Editing an antibody against a bacterial acylphosphatase

A leucine on a surface loop, touched by both antibody chains at the start, marks this site on a bacterial acylphosphatase. Charged residues sit near it, and neighbouring helices complete the surface.

Target sequence: MKAIRLTISGRVQNVGYRRWFENQANKLGVKGYVKNLDTGDVEALVIGEETTLNILIEHGYIGPLRAEVQNIQQKEIVQFIEYTDFKMLR

Starting antibody Fv: VH: EVTLKESGPALVKPTQTLTLTCTFSGFPFSNPKYGVGWIRQPPGKALEWLANILVRGSKLYNPSLKNRLTISKDTSKNQVVLTMTNMDPVDTATYYCARAYKQLLDVWGQGTMVTVSS VL: DIQMTQSPSSLSASVGDRVTITCLASEDLGEDFAWYQQKPGKAPKLLIYAYDDLYSGVPSRFSGSGSGTDYTLTISSLQPEDFATYYCQQADLMGPTFGGGTKVEIK

Co-folded model of the target and the binder:
């Protein structure tokens, strides 16, 4: 089990990105959250098997059809709170 | 201009393995939104998606055929290769490769007809 | 796995007719939906993406709409070059699927 914090930049707010990401994460069994940041970025915490997280991150670079993802910064989180589901926040 | 071209055998015997190569050009295979997909169409029948390979290496397979399919890429040659094992006459079809862009198959090759018979 | 039910399987129409083709999905696809056109002996071409956006070079007589699990392709005034087979596609990254196709034939 791994936890990674993602900072997703580009045209990613108000294009359905968070709902789309939540759907992808739930289909893969990934736990955590996704939320908008005041910077215009989207933040996600993704918790799961490393190979599964790599798939979700690659999907995140694509996004829903109306999004234009430019970059995803990744930071591994060593200490994390256990999540039982994946939720879109805010 | 974006182009894709399928190459491989026109005739395969039952139980043999089919190997198809898609040679493409005209798009940056470094952009993570791109990929290459394979689709087939039996004569007179509907399109059936087979597999996609994304620029960053993720592979996606049709679940009903997953045990028979392998997709790979050679970016130095602008090639994507599809291998399909244990061919059967029902697999007779035109096989297309196409550019995937944000899950859409927006540019297609001309297709190559593969016949499976004794 | 998402099921796509396309109807009708074929139709006959005249030049100038309004043609409507429907596709029903087994679940709500949101905007992850596309339409393709295929002429005999040719590869398919992307026609509409995000259920209602025209792909580059597609004439304005084509339009798409969607609500819930129901998606519709409309040709407002059928032209001779529009006689083709049309396919819907759910565009989910986990495993896209196509509908069974609708053949539009000249009457």
């Amino acid at each position: 089990m791994k936890a990674i914090r993602l900072t997703i930049s580009g045209r990613v707010q108000n294009v359905g990105y968070r709902r789309w990401f939540e759907n992808q994460a739930n289909k893969l069994g990934v736990k955590g959250y996704v939320k908008n940041l005041d910077t215009g970025d989207v933040e996600a915490l993704v918790i799961g098997e490393e190979t599964t997280l790599n798939i979700l991150i690659e999907h995140g670079y694509i996004g829903p059809l109306r999004a234009e993802v430019q970059n995803i910064q990744q930071k591994e989180i060593v200490q994390f709170i256990e999540y039982t589901d994946f939720k879109m926040l805010r | 201009e974006v182009t894709l071209k399928e190459s491989g055998p026109a005739l395969v015997k039952p139980t043999q393995t089919l190997t198809l190569t898609c040679t493409f050009s005209g798009f940056p295979f470094s952009n993570p939104k791109y990929g290459v997909g394979w689709i087939r169409q039996p004569p007179g029948k509907a399109l059936e998606w087979l597999a996609n390979i994304l620029v960053r290496g993720s592979k996606l397979y049709n679940p009903s055929l997953k045990n028979r399919l392998t997709i790979s890429k050679d970016t130095s040659k602008n090639q994507v290769v599809l291998t399909m094992t244990n061919m059967d006459p029902v697999d007779t079809a035109t096989y297309y490769c196409a550019r995937a862009y944000k899950q859409l198959l927006d540019v297609w090759g001309q297709g190559t007809m593969v016949t499976v018979s004794s | 796995d998402i099921q796509m039910t396309q109807s009708p399987s074929s139709l006959s129409a005249s030049v100038g007719d309004r043609v409507t083709i429907t596709c029903l999905a087994s679940e709500d696809l949101g905007e992850d939906f596309a339409w393709y056109q295929q002429k005999p002996g040719k590869a398919p071409k992307l026609l509409i993406y995000a259920y209602d956006d025209l792909y580059s070079g597609v004439p304005s007589r084509f339009s798409g709409s969607g609500s819930g699990t129901d998606y519709t392709l409309t040709i407002s005034s059928l032209q001779p070059e529009d006689f083709a087979t049309y396919y819907c596609q759910q565009a989910d990254l986990m495993g896209p699927t196509f509908g069974g196709g609708t053949k539009v034939e000249i009457k």

Every structure and outcome here is a computer prediction, and none has been measured. Antibody residues are labelled heavy or light and numbered sequentially along each chain. Each mutant is made from the working design, the best so far, and compared with it.

1. Q: Heavy Leu60 in CDR-H2 grazes target His59, while light Leu93 in CDR-L3 rests against target Trp20, His59 and Ile62. Suppose someone swaps in heavy Leu60Tyr and light Leu93Gly. Is that an upgrade for binding? A: No, the prediction is more of a wash, and neither edit is kept. The tyrosine packs against target His59 and hydrogen-bonds to it, while the glycine only brushes target Lys27. A gain may be offsetting a loss.

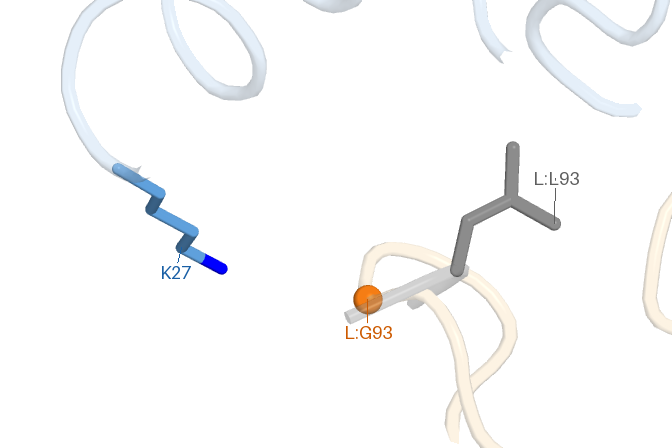
Light Leu93Gly near target Lys27, with the old binder laid onto the new pose, the old side chain gray, the new residue orange and the target blue. Dashes in these pictures mark polar contacts in a single prediction; the discussion ignores those that don't recur across predictions.

2. Q: Light Gly30 in CDR-L1 has no lasting contact with the target. Is binding enhanced by light Gly30Tyr? A: Yes, predicted binding is enhanced, and this becomes the working design. The tyrosine lies against target Arg19, Trp20 and Asn23, and light Glu27 gains a salt bridge to target Lys27. The broad ring probably helps by covering helix surface that glycine cannot reach.

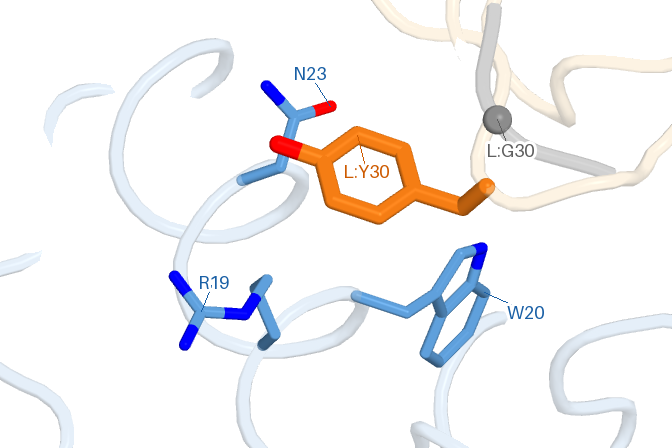
Light Gly30Tyr with target Arg19, Trp20 and Asn23.

3. Q: Heavy Lys102 in CDR-H3 touches target Ile62 and Leu65, hydrogen-bonds to the target Ala67 backbone and forms a salt bridge with target Glu68. Light Ala50 in CDR-L2 touches target Leu65 and bonds through its backbone to target Arg66. Are heavy Lys102Tyr and light Ala50Thr likely to strengthen binding? A: No, they are predicted to weaken it greatly. Both new residues keep the packing but lose the polar bonds. Removing a positive charge beside target Glu68 is a plausible cause, though the threonine may share the blame.

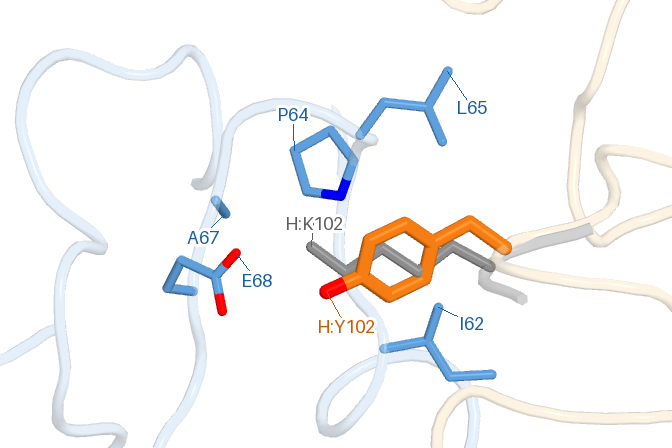
Heavy Lys102Tyr with target Ile62, Leu65, Ala67 and Glu68.

4. Q: Heavy Leu54 in CDR-H2 leans on target Glu58, and heavy Leu104 in CDR-H3 on target Leu65. Could you tell me whether heavy Leu54Phe with heavy Leu104Phe tends to improve or spoil binding? A: The pair tends to spoil it in the model. Heavy Phe54 adds contact with target Ile62, but heavy Phe104 hardly meets target Leu65, and heavy Lys102 loses its salt bridge. The rigid rings may fit these places less well than leucines do.

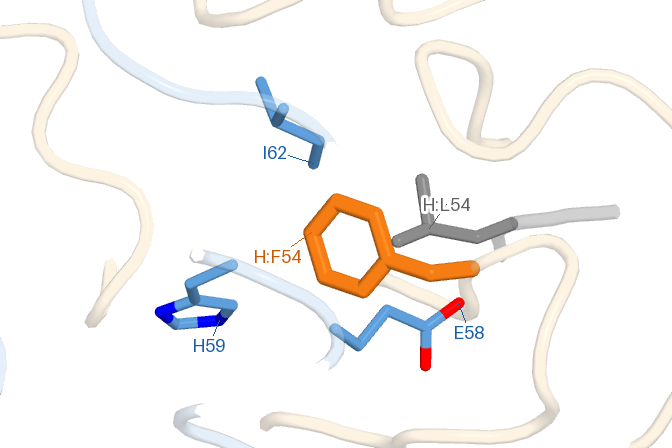
Heavy Leu54Phe with target Glu58, His59 and Ile62.

5. Q: Light Met94 in CDR-L3 nestles among target Gln24, Lys27, Leu28 and His59. The claim is that light Met94Ile makes a better binder. Agree or disagree? A: Disagree; it is predicted to bind worse. Isoleucine has the same neighbours, so its own contacts do not explain the drop. Light Tyr30 does leave target Trp20, hinting that a branched side chain here disturbs the nearby fit.

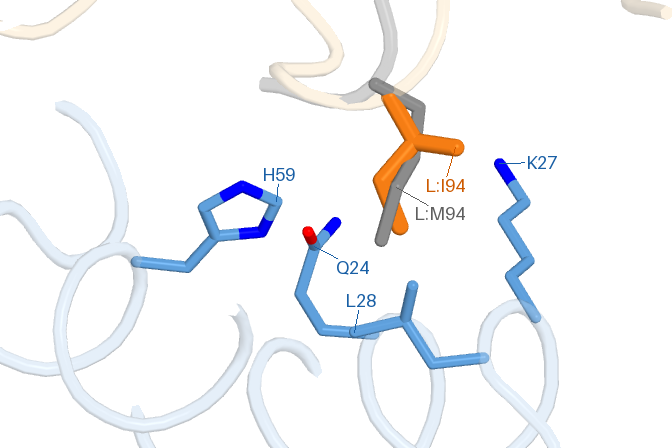
Light Met94Ile with target Gln24, Lys27, Leu28 and His59.

6. Q: Heavy Ser58 in CDR-H2 hydrogen-bonds to target Glu58. Would swapping in heavy Ser58Ala be an upgrade? A: No, it is a predicted downgrade. Alanine touches the glutamate and bonds to it through the backbone, but has no hydroxyl to offer the carboxylate. That side-chain bond seems useful, at least in this working design.

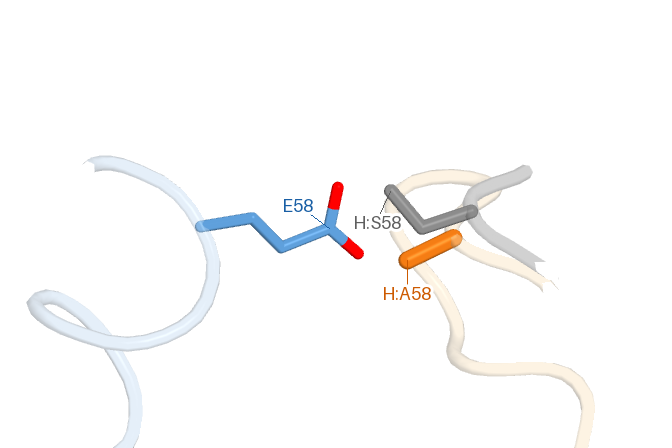
Heavy Ser58Ala with target Glu58.

7. Q: Light Leu93 sits against target Trp20, His59 and Ile62. Is binding enhanced by light Leu93Trp? A: No, modelled binding is sharply diminished. The tryptophan hydrogen-bonds to target Gln24 and still meets target His59, but gives up target Trp20 and Ile62. Light Tyr30 also loses touch with target Trp20. The indole is probably too large for the space leucine occupies.

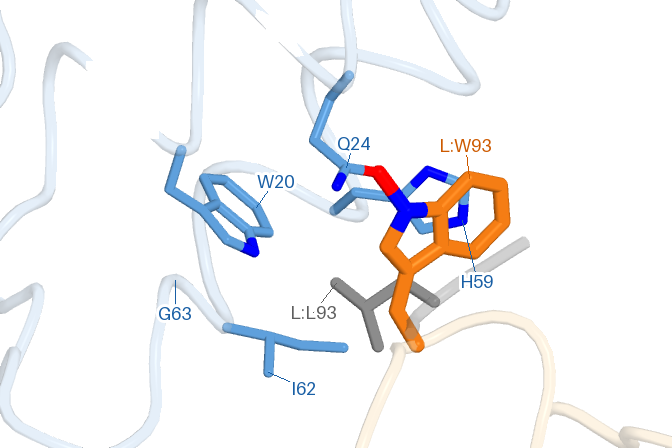
Light Leu93Trp with target Trp20, Gln24, His59 and Ile62.

8. Q: Light Ala50 touches target Leu65 and makes a backbone hydrogen bond to target Arg66. Is light Ala50Tyr likely to strengthen binding? A: No, it is expected to weaken it. Tyrosine packs against target Leu65 and bonds to its backbone, but the bond to target Arg66 goes, as does that arginine's salt bridge with light Asp52. A small residue may let CDR-L2 sit closer to the target loop.

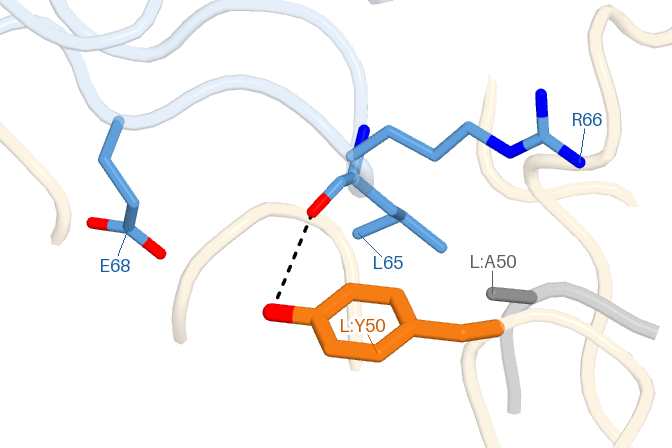
Light Ala50Tyr with target Leu65, Arg66 and Glu68.

9. Q: Heavy Leu54 rests on target Glu58, while light Asp92 in CDR-L3 hydrogen-bonds to target Gln24 and pairs with target Lys27. Do heavy Leu54His and light Asp92Gln tend to improve or spoil binding? A: In the prediction they seem to do neither, and the working design stands. The histidine makes no stable contact, the glutamine only skims the helix, and heavy Lys102 trades its salt bridge for a bond to the target Ile62 backbone. The contacts do not explain why these losses cost so little.

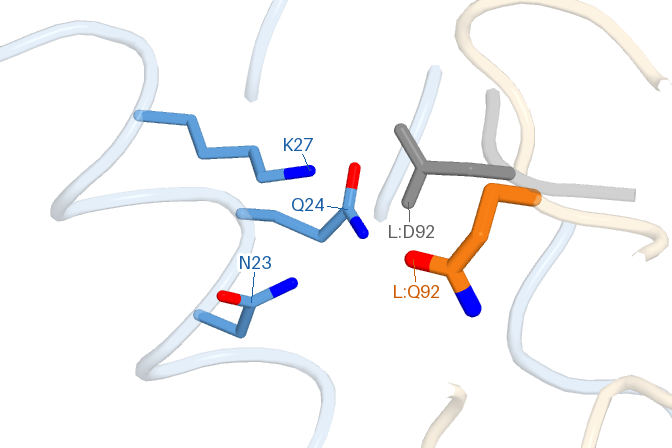
Light Asp92Gln with target Asn23, Gln24 and Lys27.

10. Q: Light Leu93 still contacts target Trp20, His59 and Ile62. The claim is that light Leu93Phe binds better than the working design. Agree or disagree? A: Disagree; computed binding is worse. Phenylalanine keeps those partners, but neighbouring light Met94 comes away from target Gln24. Together with the tryptophan mutant, this suggests that crowding grows with ring size.

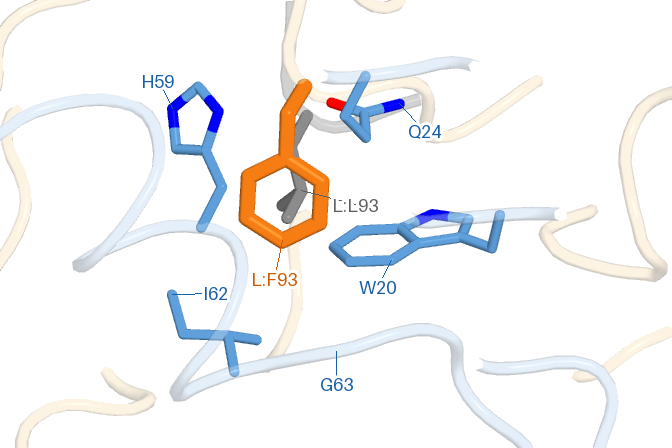
Light Leu93Phe with target Trp20, Gln24, His59 and Ile62.

11. Q: Light Tyr30 covers target Arg19, Trp20 and Asn23. Suppose someone swaps in light Tyr30Thr. Is that an upgrade? A: No, the model shows a downgrade. Threonine scarcely reaches target Trp20 and Asn23, and light Glu27 loses its salt bridge to target Lys27. Like glycine, it appears too short to do the ring's job.

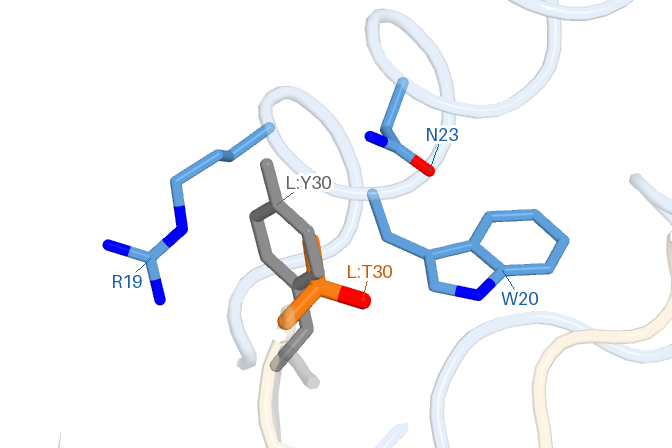
Light Tyr30Thr with target Arg19, Trp20 and Asn23.

12. Q: Light Glu31 in CDR-L1 forms a salt bridge with target Arg66. Is binding enhanced by light Glu31Gly? A: No, predicted binding is essentially unaltered, and the edit is not kept. Glycine loses the bridge and merely grazes target Leu65. The bridge may be dispensable because light Asp52 and Asp53 also pair with that arginine.

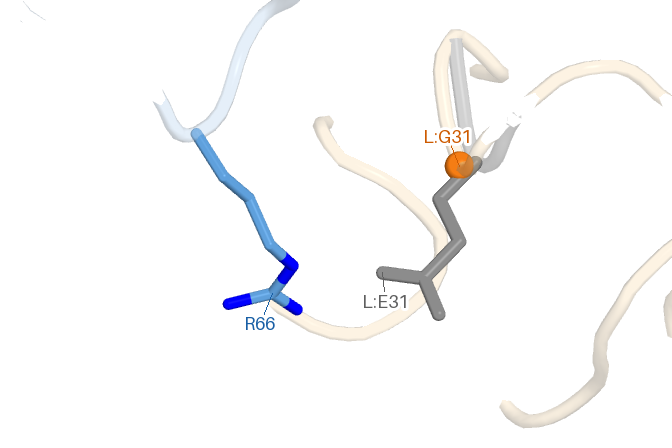
Light Glu31Gly with target Arg66.

13. Q: Heavy Lys33 in CDR-H1 pairs with target Glu68 and bonds to the target Val69 backbone. Light Asp32 in CDR-L1 touches target Pro64 and Leu65, bonding to the latter's backbone. Are heavy Lys33Tyr and light Asp32Phe likely to strengthen binding? A: No, weaker binding is predicted. The tyrosine keeps its backbone partner and lies against target Ile62 and Glu68, while the phenylalanine keeps the packing without the hydrogen bond. Target Glu68 loses its salt bridges to heavy positions 33 and 102. Lost polar pairing is a likely cause, though neither edit is tested alone.

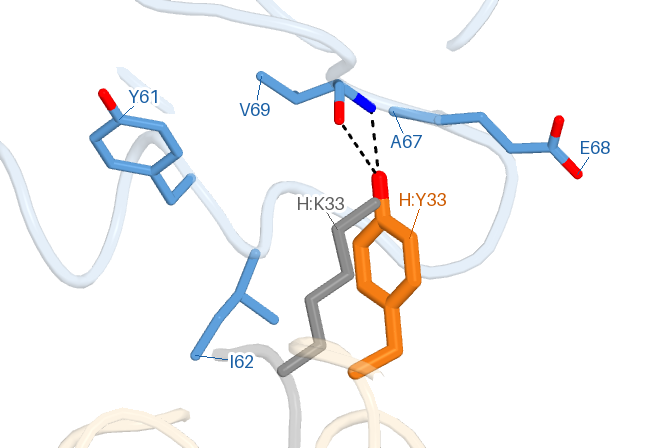
Heavy Lys33Tyr with target Ile62, Glu68 and Val69.

14. Q: Light Asp32 meets target Pro64 and Leu65, and light Asp92 makes polar bonds with target Gln24 and Lys27. Could you say whether light Asp32Asn with light Asp92Tyr tends to improve or spoil binding? A: The pair improves predicted binding greatly, and both edits join the working design. Asparagine preserves the contacts at light position 32, while the tyrosine settles against target Trp20 and bonds to it through the backbone. CDR-L3 rearranges, with light Met94 moving onto target Trp20, His59 and Ile62 and light Leu93 toward target Lys27. Light Tyr30 retains only target Arg19, and CDR-H2 adds backbone bonds to target Glu58. Aromatic packing and less charge beside a nonpolar loop may both help, but their shares cannot be separated.

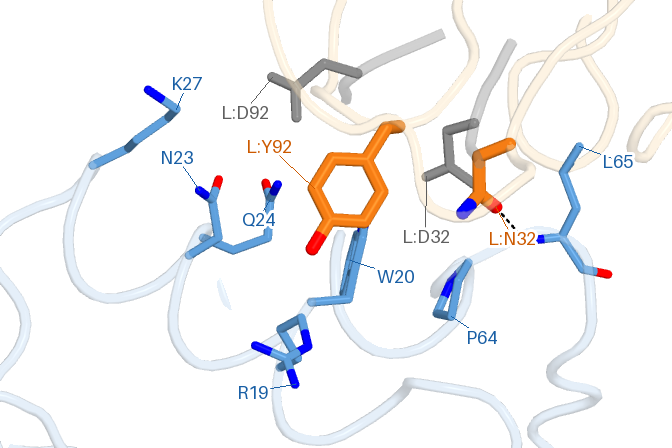
Light Asp32Asn and Asp92Tyr with target Trp20, Gln24, Lys27, Pro64 and Leu65.

15. Q: Light Met94 now lies against target Trp20, His59 and Ile62, while light Gly95 has no persistent target contact. The claim is that light Met94Ile with light Gly95Phe makes a better binder. Agree or disagree? A: Disagree; it is predicted to bind far worse. Isoleucine holds only target His59, and phenylalanine finds no partner. Isoleucine again seems a poor substitute for flexible methionine, and replacing glycine may also strain the loop.

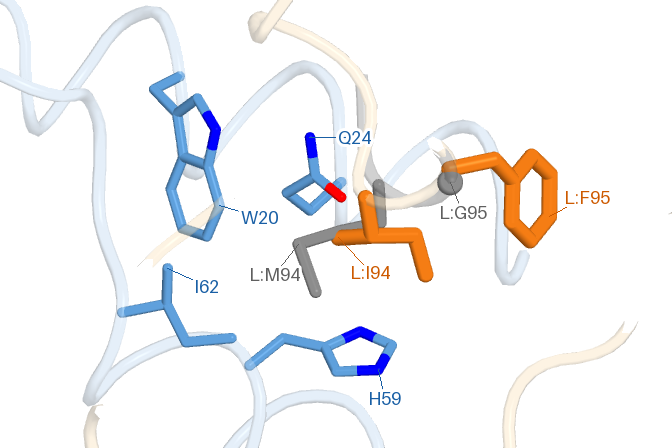
Light Met94Ile and Gly95Phe with target Trp20, Gln24, His59 and Ile62.

16. Q: Heavy Pro32 in CDR-H1 rests against target Tyr61. Would swapping in heavy Pro32Leu be an upgrade? A: No, it is a computed downgrade. Leucine makes no lasting contact, and heavy Lys33 loses its bond to the target Val69 backbone. Proline probably both suits the aromatic ring and holds the adjacent lysine in place.

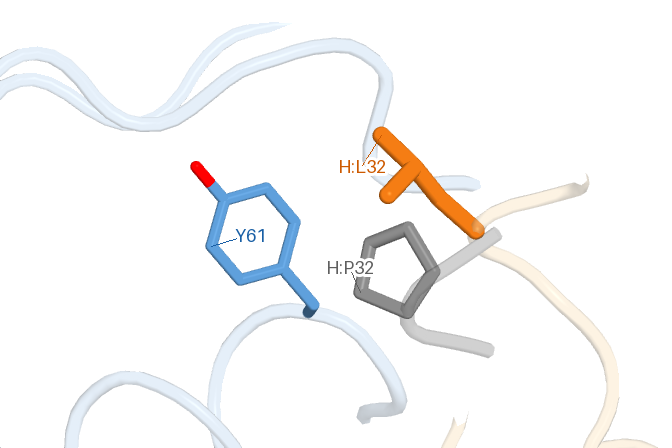
Heavy Pro32Leu with target Tyr61.

17. Q: Heavy Ser58 now bonds to target Glu58 through side chain and backbone, while light Phe33 in CDR-L1 just brushes target Leu65. Is binding enhanced by heavy Ser58Ala with light Phe33Ile? A: No, it is essentially unaltered in the model, and neither edit is kept. Alanine retains the backbone bond and packs against the glutamate, and isoleucine stays marginal. The hydroxyl may matter less now that heavy Val55 also bonds to target Glu58, or the light edit may compensate.

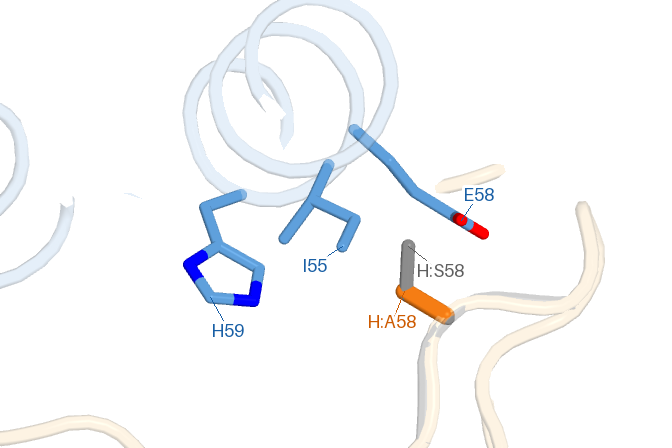
Heavy Ser58Ala with target Ile55, Glu58 and His59.

The best design overall carries light Gly30Tyr, Asp32Asn and Asp92Tyr. It is predicted to bind far better than the start, with a confidently modelled interface.

Final sequence: VH: EVTLKESGPALVKPTQTLTLTCTFSGFPFSNPKYGVGWIRQPPGKALEWLANILVRGSKLYNPSLKNRLTISKDTSKNQVVLTMTNMDPVDTATYYCARAYKQLLDVWGQGTMVTVSS VL: DIQMTQSPSSLSASVGDRVTITCLASEDLYENFAWYQQKPGKAPKLLIYAYDDLYSGVPSRFSGSGSGTDYTLTISSLQPEDFATYYCQQAYLMGPTFGGGTKVEIK

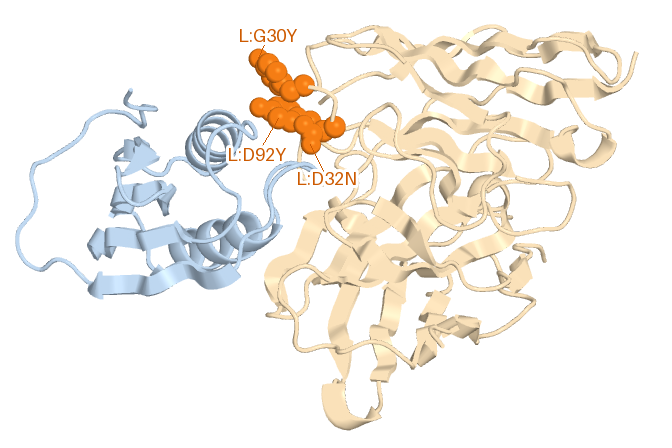
The whole final complex, with the target pale blue, the binder pale orange and side chains that differ from the start as orange spheres.

Along the target's helices, the predictions favor tyrosine at light 30 against target Arg19, tyrosine at light 92 against target Trp20, and flexible methionine at light 94 among target Trp20, His59 and Ile62. The tyrosine at light 92 is supported only together with neutral asparagine at light 32, which bonds to the target Leu65 backbone. On the heavy chain, they favor proline at 32 against target Tyr61 and hydrogen-bond donors in CDR-H2 around target Glu58. Paired edits also point to keeping heavy Lys33 and Lys102 near target Glu68, and heavy Leu104 on target Leu65.

The predictions go against aromatic bulk at light 50 and 93, isoleucine at light 94 and short side chains at light 30. This target appears to reward a ring that covers open helix surface, and to penalize one that crowds a snug fit or displaces polar bonds along its loop.